# A Helical Minibinder on the Surface of dUTP Diphosphatase

## The covered surface

The surface covered by the binder is a shallow patch of dUTP diphosphatase, the enzyme that breaks down dUTP and so helps keep uracil out of DNA. Part of the patch is strand and part is loop, with greasy, acidic and basic side chains close together and one exposed tryptophan at its edge. The binder is a minibinder of 66 residues, built from helices. No experiment stands behind any effect on binding reported here: the structures and the outcomes alike are computed.

Target sequence: MSGNSILRNKVPVKIKRLHPDAVIPRYATEGAAGFDLVAVEDVIIAPGETKKVPLGLSFEIPEGYVMYVCMRSGIALKTKLRQPNGIGVIDSDYRGEVAMMFDNINDVPEWENMARGINNSYAVETINKYPSGTYIIRKGDRVAQGIIAEAPQAIFVEVDELGETERGDGGFGSTGVNEPEQLSFNFD

Starting design: MSKEEIIDALEFFARISGAEKYMPNIRKTIERIVDKLLSKGYSPRETYKRVYKLLLYASRYGVKLD

A model of the two together, with the target as the first chain:
């Protein structure tokens, strides 16, 4: 990998702060596929809610590329927060603010006097009752990761028939059942 | 759980969810709906969950509550 590290494909991406507290992303390690995206304000997300978490950033993604806004595995593992659209897709001509979105998929709650942070911290209330299973995102939390990728556009060519393959139309695991040990057919 | 505890919890949720934007008086509106459900025989727990869902719906879709 050392030779490829020297010749890594890197693409310049212009980035603009929309908020004085916005954090310019960085890759945490040489091998990181994504860069950390950081919340610029506190956001409370109660069970059943879908909310945006502002990052205070806008990007100029080069033509032919896309930026994905992805869930961090730690949040997915340790919380009931999910990304409602599966993955954020930031087009090369989008100049608006980029935000993370979360669903809180906890069931309809009772209540308690605390909310959970995404980094094992809590907000506690003695008068106001958080619905149980509420999360608080705090300003400065790493809430997503961004990935830059090549994104060619398709030119669709409509046809009546498609080329044949060994897989054919047999998706969803069909090949694993029908091809046991047939690699030895031509030993002679 | 008391009626007042239910109303306090629901009022707080209405504020943090933004549902408060769709009712002229948060506490009176919530209290009226809670009273109606309790009078229909729903338990306090069921009442809380039903009003919570109503507030969530109002916040998500911008529906006025009266």
């Amino acid at each position: 990998m050392s030779g490829n590290s020297i010749l890594r494909n890197k693409v310049p991406v212009k980035i603009k702060r929309l908020h004085p507290d916005a954090v310019i992303p960085r890759y945490a390690t040489e091998g990181a596929a994504g860069f950390d995206l950081v919340a610029v304000e506190d956001v409370i997300i109660a069970p059943g809610e879908t909310k945006k978490v502002p990052l205070g950033l806008s990007f100029e993604i080069p033509e032919g590329y896309v930026m994905y806004v992805c869930m961090r595995s730690g949040i997915a593992l340790k919380t009931k927060l999910r990304q409602p659209n599966g993955i954020g897709v930031i087009d090369s001509d989008y100049r608006g603010e980029v935000a993370m979105m979360f669903d809180n998929i906890n069931d309809v709650p009772e209540w308690e006097n605390m909310a959970r942070g995404i980094n094992n911290s809590y907000a506690v209330e003695t008068i106001n009752k958080y619905p149980s299973g509420t999360y608080i995102i705090r300003k400065g939390d790493r809430v997503a990761q961004g990935i830059i990728a090549e994104a060619p556009q398709a030119i669709f060519v409509e046809v009546d028939e498609l080329g044949e393959t060994e897989r054919g139309d047999g998706g969803f695991g069909s090949t694993g059942v029908n091809e046991p040990e047939q690699l030895s057919f031509n030993f002679d | 759980m008391s009626k007042e505890e239910i109303i306090d919890a629901l009022e707080f949720f209405a504020r943090i969810s933004g549902a408060e934007k769709y009712m002229p008086n948060i506490r009176k509106t919530i209290e009226r709906i809670v009273d109606k459900l309790l009078s229909k025989g729903y338990s306090p727990r069921e009442t809380y969950k039903r009003v919570y869902k109503l507030l969530l719906y109002a916040s998500r879709y911008g529906v006025k509550l009266d």

Two binder helices do most of the work. From helix 1, Ile6 and Ala9 (with Met1 just before the helix) lie on the target's Trp111, Phe12 covers Asn128, Lys129 and Tyr130, Phe13 sits against Ala46, Glu49 and Pro131, and Ile16 rests on Ile44 while its backbone hydrogen-bonds to Lys51. From helix 3, Arg45 forms a salt bridge with Glu110, and Tyr48 and Tyr52 pack among the loop residues from Pro109 to Trp111 and around Pro47, Val108 and Pro131. Lys49 and Lys53 lie along Val108, Leu56 covers Gly48 and Glu49, and Arg60 hydrogen-bonds to the backbone of Gly48.

## The aromatic face of helices 1 and 3

The first step combines two edits, phenylalanine 12 to leucine on helix 1 and tyrosine 52 to phenylalanine on helix 3. Predicted binding is reduced, and the starting design remains the best design so far. Phe12 had covered Asn128, Lys129 and Tyr130, while the side chain of Tyr52 had hydrogen-bonded to the backbone of Pro47; the model no longer places either new residue with confidence. Phenylalanine has no hydroxyl to keep that hydrogen bond, which may be part of the cost, but the two edits cannot be separated.

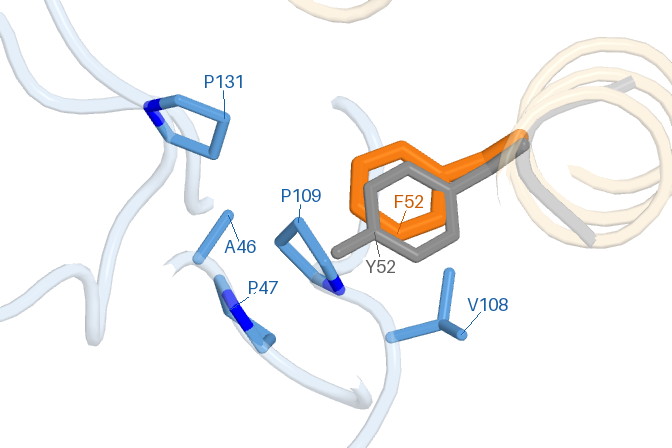
Close-up of tyrosine 52 to phenylalanine, with the old side chain in gray, the new one in orange and target residues Ala46, Pro47, Val108, Pro109 and Pro131 in blue. Here and below, any dashes link polar atoms that lie close in one sampled model; the text goes by what most predictions agree on, which may be fewer bonds.

The second step pairs isoleucine 6 to valine on helix 1 with leucine 38 to tyrosine on helix 2. Predicted affinity increases, and both edits are carried forward. Val6 still packs against the target's Trp111, as Ile6 did, and residue 38 has no steady target contact before or after. The contacts therefore do not explain the gain, nor do they show which edit brings it.

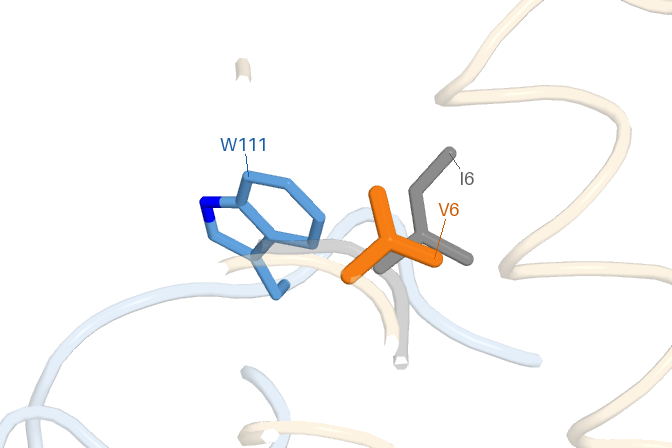
Close-up of isoleucine 6 to valine, with target residue Trp111 drawn.

In the third step, phenylalanine 13 to tyrosine is the only edit. The variant is a poorer predicted binder than the best design so far, which stays in place. Tyr13 keeps the packing on Ala46, Glu49 and Pro131 and even adds a hydrogen bond to Glu49, but the backbone hydrogen bond from the binder's Ile16 to Lys51 disappears. The new polar contact perhaps fails to repay that loss.

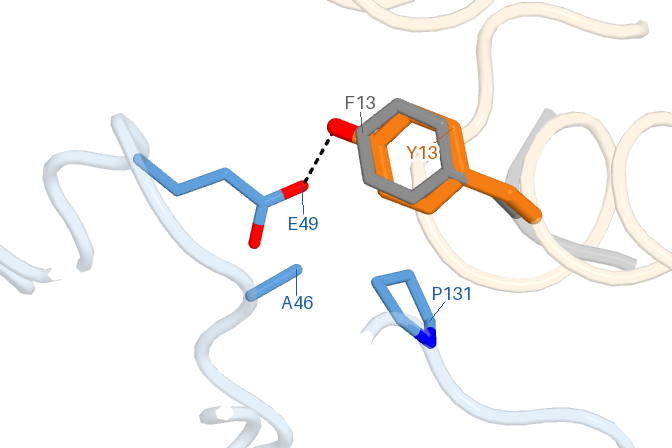
Close-up of phenylalanine 13 to tyrosine, with target residues Ala46, Glu49 and Pro131 drawn.

Step four makes three edits: phenylalanine 12 to histidine, phenylalanine 13 to tryptophan, and arginine 60 to methionine near the end of helix 3. The predicted effect is strongly negative, and nothing is kept. Before, Phe12 lay on Lys129 and Tyr130, Phe13 on Ala46, Glu49 and Pro131, and the side chain of Arg60 hydrogen-bonded to the backbone of Gly48. None of the replacements has a trustworthy position. Methionine cannot make Arg60's hydrogen bond, which may contribute, though the three effects remain tangled.

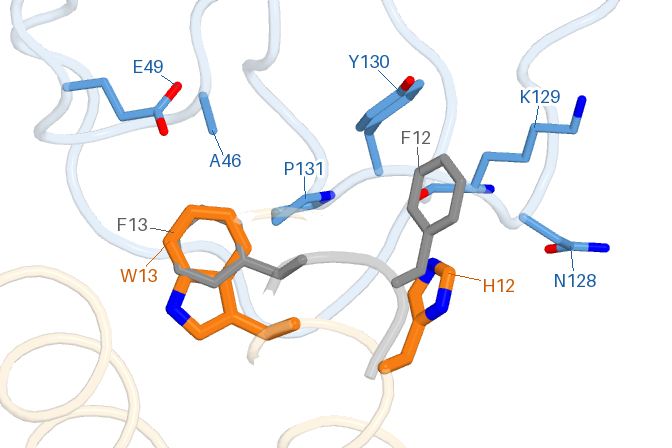
Close-up of phenylalanine 13 to tryptophan and phenylalanine 12 to histidine, with target residues Ala46, Glu49, Asn128, Lys129, Tyr130 and Pro131 drawn.

## Around tryptophan 111

Step five joins serine 2 to threonine, in the loop before helix 1, with alanine 9 to serine on the helix itself. Predicted binding is reduced, so the best design so far is unchanged. Residue 2 has no steady contact with the target in either version. Ala9 had only light contact with Trp111 and Lys129; Ser9 packs on Trp111 but no longer meets Lys129. These small shifts do not clearly account for the result.

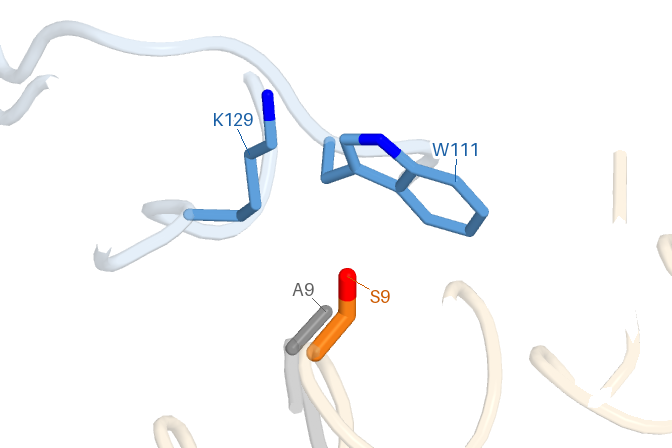
Close-up of alanine 9 to serine, with target residues Trp111 and Lys129 drawn.

On helix 3, step six changes tyrosine 48 to glutamine and tyrosine 52 to leucine. The pair is a far poorer predicted binder, and both tyrosines stay. Tyr48 had packed on Pro109, Glu110 and Trp111; Tyr52 had packed on Val108, Pro109 and Pro131 while holding the backbone of Pro47. With both rings gone, the model offers no reliable placement for the new side chains. Losing two aromatic surfaces at once is a plausible reason, shared between the edits.

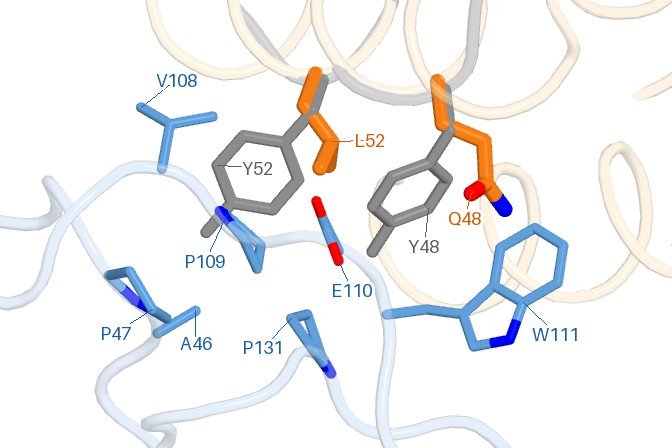
Close-up of tyrosine 52 to leucine and tyrosine 48 to glutamine, the variant laid onto the earlier design's pose, with target residues Ala46, Pro47, Val108, Pro109, Glu110, Trp111 and Pro131 drawn.

Step seven edits three residues: glutamate 5 to isoleucine, valine 6 to histidine, and arginine 45 to glycine. Predicted affinity decreases sharply, and the best design so far stands. Glu5 and Val6 had both packed on Trp111, and Arg45 had paired with the target's Glu110. Glycine has no side chain with which to keep that salt bridge, a likely but unproven share of the loss, since the variant's contacts cannot be read with confidence.

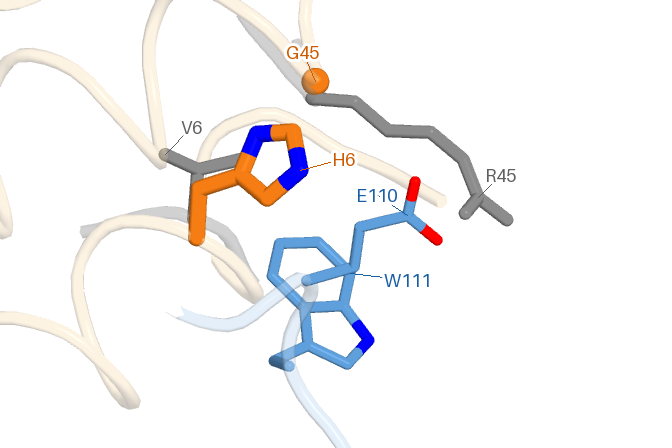
Close-up of valine 6 to histidine and arginine 45 to glycine, the variant laid onto the earlier design's pose, with target residues Glu110 and Trp111 drawn.

## The strand edge under helix 1

Isoleucine 16 to threonine is the single edit of step eight. It makes a poorer predicted binder, and isoleucine is retained. Ile16 had packed on Ile44 and Tyr130, with its backbone hydrogen-bonded to Lys51; Thr16 has only slight contact with Glu49 and Lys51. Elsewhere, the binder's Tyr48 loses its packing on Glu110. Threonine is smaller and more polar, so it probably suits the greasy Ile44 less well.

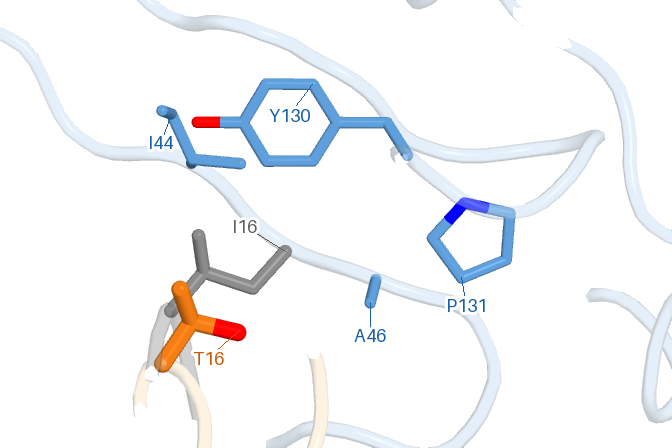
Close-up of isoleucine 16 to threonine, with target residues Ile44, Ala46, Tyr130 and Pro131 drawn.

Step nine brings together valine 6 to isoleucine, phenylalanine 12 to glutamine and isoleucine 16 to asparagine. The predicted effect is negative, and the best design so far carries on. Val6 had rested on Trp111, Phe12 on Lys129 and Tyr130, and Ile16 on Ile44 and Tyr130; the replacements have no dependable placement. Two greasy side chains become polar here, which may weaken the packing, but no single edit can be blamed.

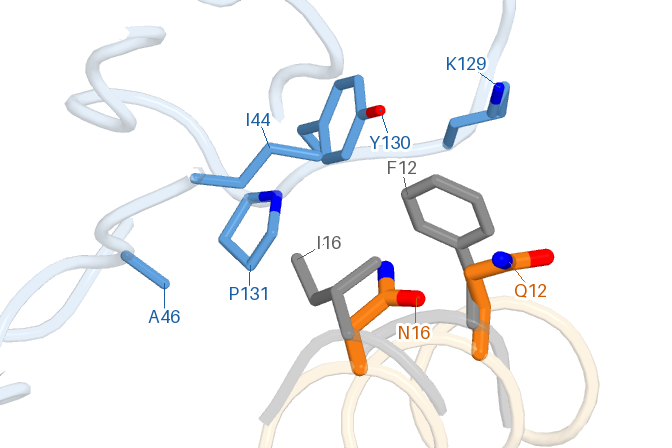
Close-up of isoleucine 16 to asparagine and phenylalanine 12 to glutamine, with target residues Ile44, Ala46, Lys129, Tyr130 and Pro131 drawn.

Step ten moves to helix 3 with one edit, leucine 56 to arginine. Predicted binding is greatly reduced, and leucine remains. Leu56 had covered Gly48 and Glu49, whereas the model cannot settle Arg56. Arginine's charge might have been expected to attract Glu49; its greater size and polarity may simply suit this packed spot badly.

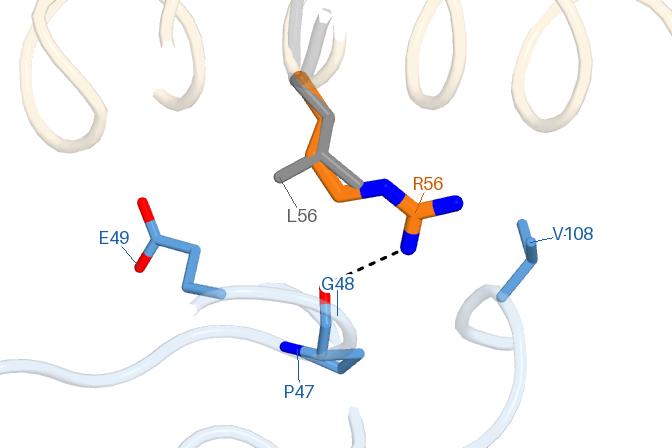
Close-up of leucine 56 to arginine, with target residues Pro47, Gly48, Glu49 and Val108 drawn.

Step eleven returns to helix 1 and changes isoleucine 16 to phenylalanine. The variant is a much poorer predicted binder, and the edit is dropped. Ile16's packing on Ile44 and Tyr130, and its backbone hydrogen bond to Lys51, give way to an uncertain arrangement. Phenylalanine is greasy too, so bulk is the likelier problem.

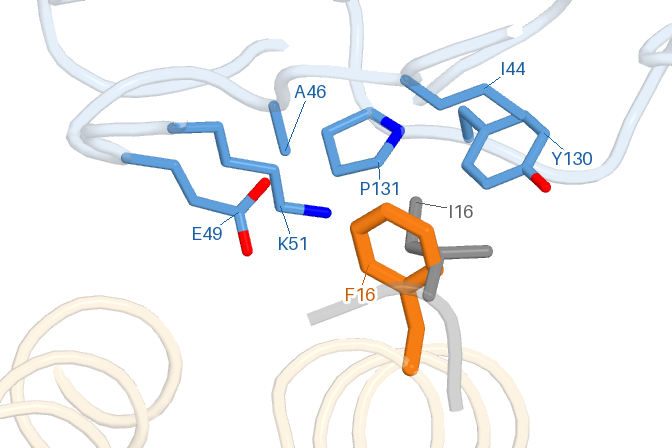
Close-up of isoleucine 16 to phenylalanine, with target residues Ile44, Ala46, Glu49, Lys51, Tyr130 and Pro131 drawn.

## The start of helix 1 and its neighbors

Step twelve couples glutamate 5 to aspartate with phenylalanine 13 to alanine. Predicted affinity falls steeply, and the best design so far is kept. Glu5 had packed on Trp111, and Phe13 on Ala46, Glu49 and Pro131; neither replacement is confidently placed. Alanine offers far less surface than phenylalanine, a probable contributor, although the aspartate may matter as well.

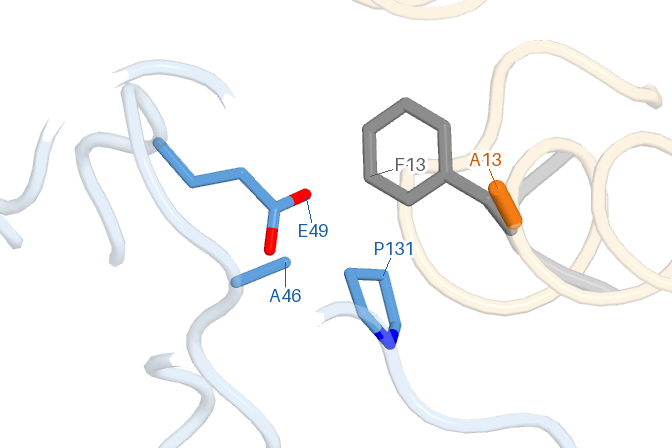
Close-up of phenylalanine 13 to alanine, the variant laid onto the earlier design's pose, with target residues Ala46, Glu49 and Pro131 drawn.

Step thirteen makes three edits: methionine 1 to proline, aspartate 8 to serine, and arginine 45 to lysine. The result is a better predicted binder, and all three are carried forward. Pro1 packs on Trp111 as Met1 did, and residue 8 has no steady target contact either way. Lys45 gives up the salt bridge with Glu110 and packs on Trp111 instead. The contacts do not reveal why the exchange pays, or which edit is responsible.

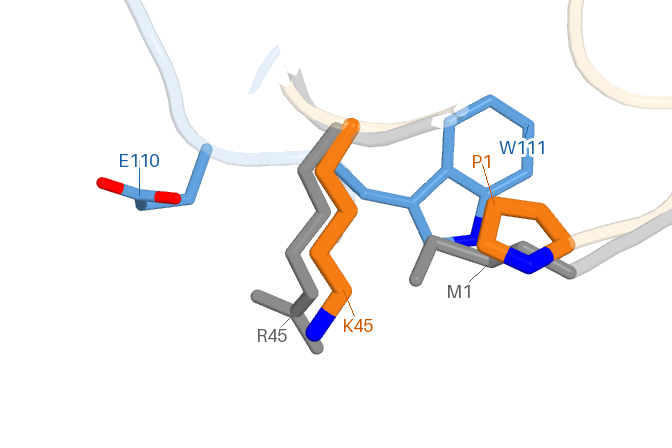
Close-up of arginine 45 to lysine and methionine 1 to proline, with target residues Glu110 and Trp111 drawn.

Step fourteen makes alanine 9 to serine on its own. Predicted binding is improved, and the edit joins the best design so far. Ala9 had packed on Trp111; Ser9 does so too, while also packing on Glu112 and hydrogen-bonding to it. A small polar side chain plausibly suits this acidic neighbor. The same edit accompanied a loss in step five, but there it came with threonine 2 and in a different background, so its benefit may depend on context.

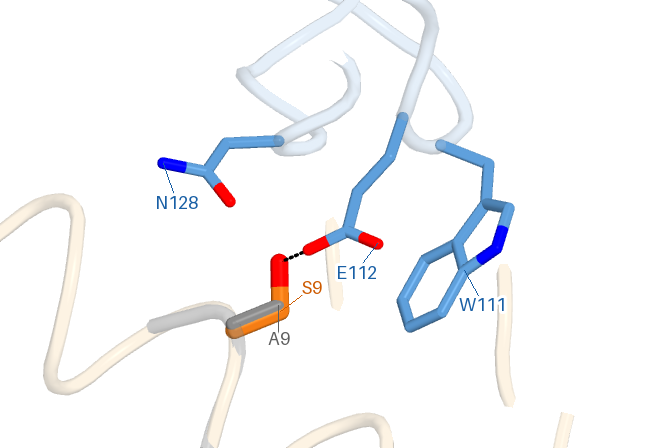
Close-up of alanine 9 to serine, with target residues Trp111, Glu112 and Asn128 drawn.

Step fifteen consists of proline 1 to methionine and serine 9 to alanine. The predicted effect is strongly negative, and proline and serine both stay. Met1 still packs on Trp111, but Ala9 trades the packing and hydrogen bond at Glu112 for contact with Lys129. Phe12 gains packing on Lys129, Phe13 gains packing on Glu49, and Lys45 gains a salt bridge with Glu110. The lost hydrogen bond may outweigh these gains, though methionine's share is unknown.

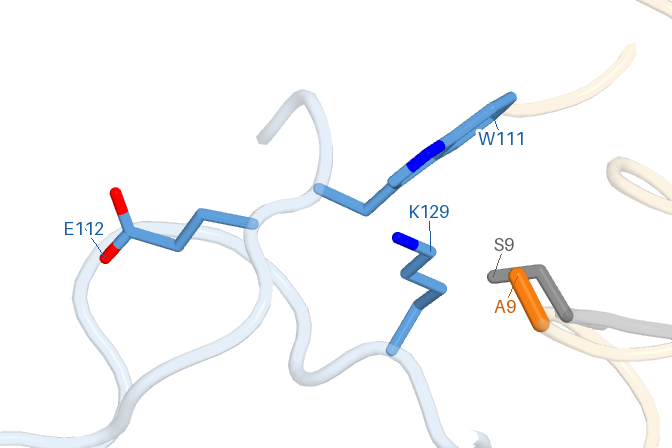
Close-up of serine 9 to alanine, with target residues Trp111, Glu112 and Lys129 drawn.

## The assembled interface

The best design overall is the one reached in step fourteen, a far better predicted binder than the starting design. It carries Pro1, Val6, Ser8, Ser9, Tyr38 and Lys45.

Final design: PSKEEVISSLEFFARISGAEKYMPNIRKTIERIVDKLYSKGYSPKETYKRVYKLLLYASRYGVKLD

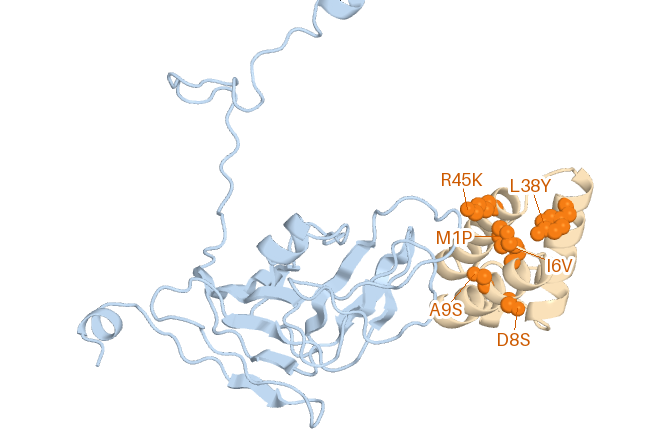
The whole final complex, with the target in pale blue, the binder in pale orange and the side chains that differ from the start as orange spheres.

## What this target wants from a binder

The predictions favor a greasy, well-fitted center. At position 16, isoleucine is preferred to the smaller, more polar threonine and to the bulkier phenylalanine. Position 13 favors phenylalanine: tyrosine alone is worse, and tryptophan and alanine fail in combinations. Leucine at 56 is strongly preferred to arginine, the only alternative tried there.

Aromatic residues at 12, 48 and 52 also appear valuable, as does arginine at 60, but their replacements were always tested alongside other edits. Tyr52 and Arg60 both reach the target's backbone through their side chains, at Pro47 and Gly48, so a replacement should preserve that ability.

Around Trp111, small changes are tolerated and sometimes favored. Serine at 9, which can hydrogen-bond to Glu112, is the clearest case, though it may depend on its surroundings. Valine at 6, proline at 1 and lysine at 45 belong to improved combinations without proof of their separate worth. The salt bridge to Glu110 seems no guarantee of strength: the predictions improve when it is lost and worsen when it returns, each time amid other edits. What they most consistently advise against is disturbing the packed center for the sake of one new polar contact.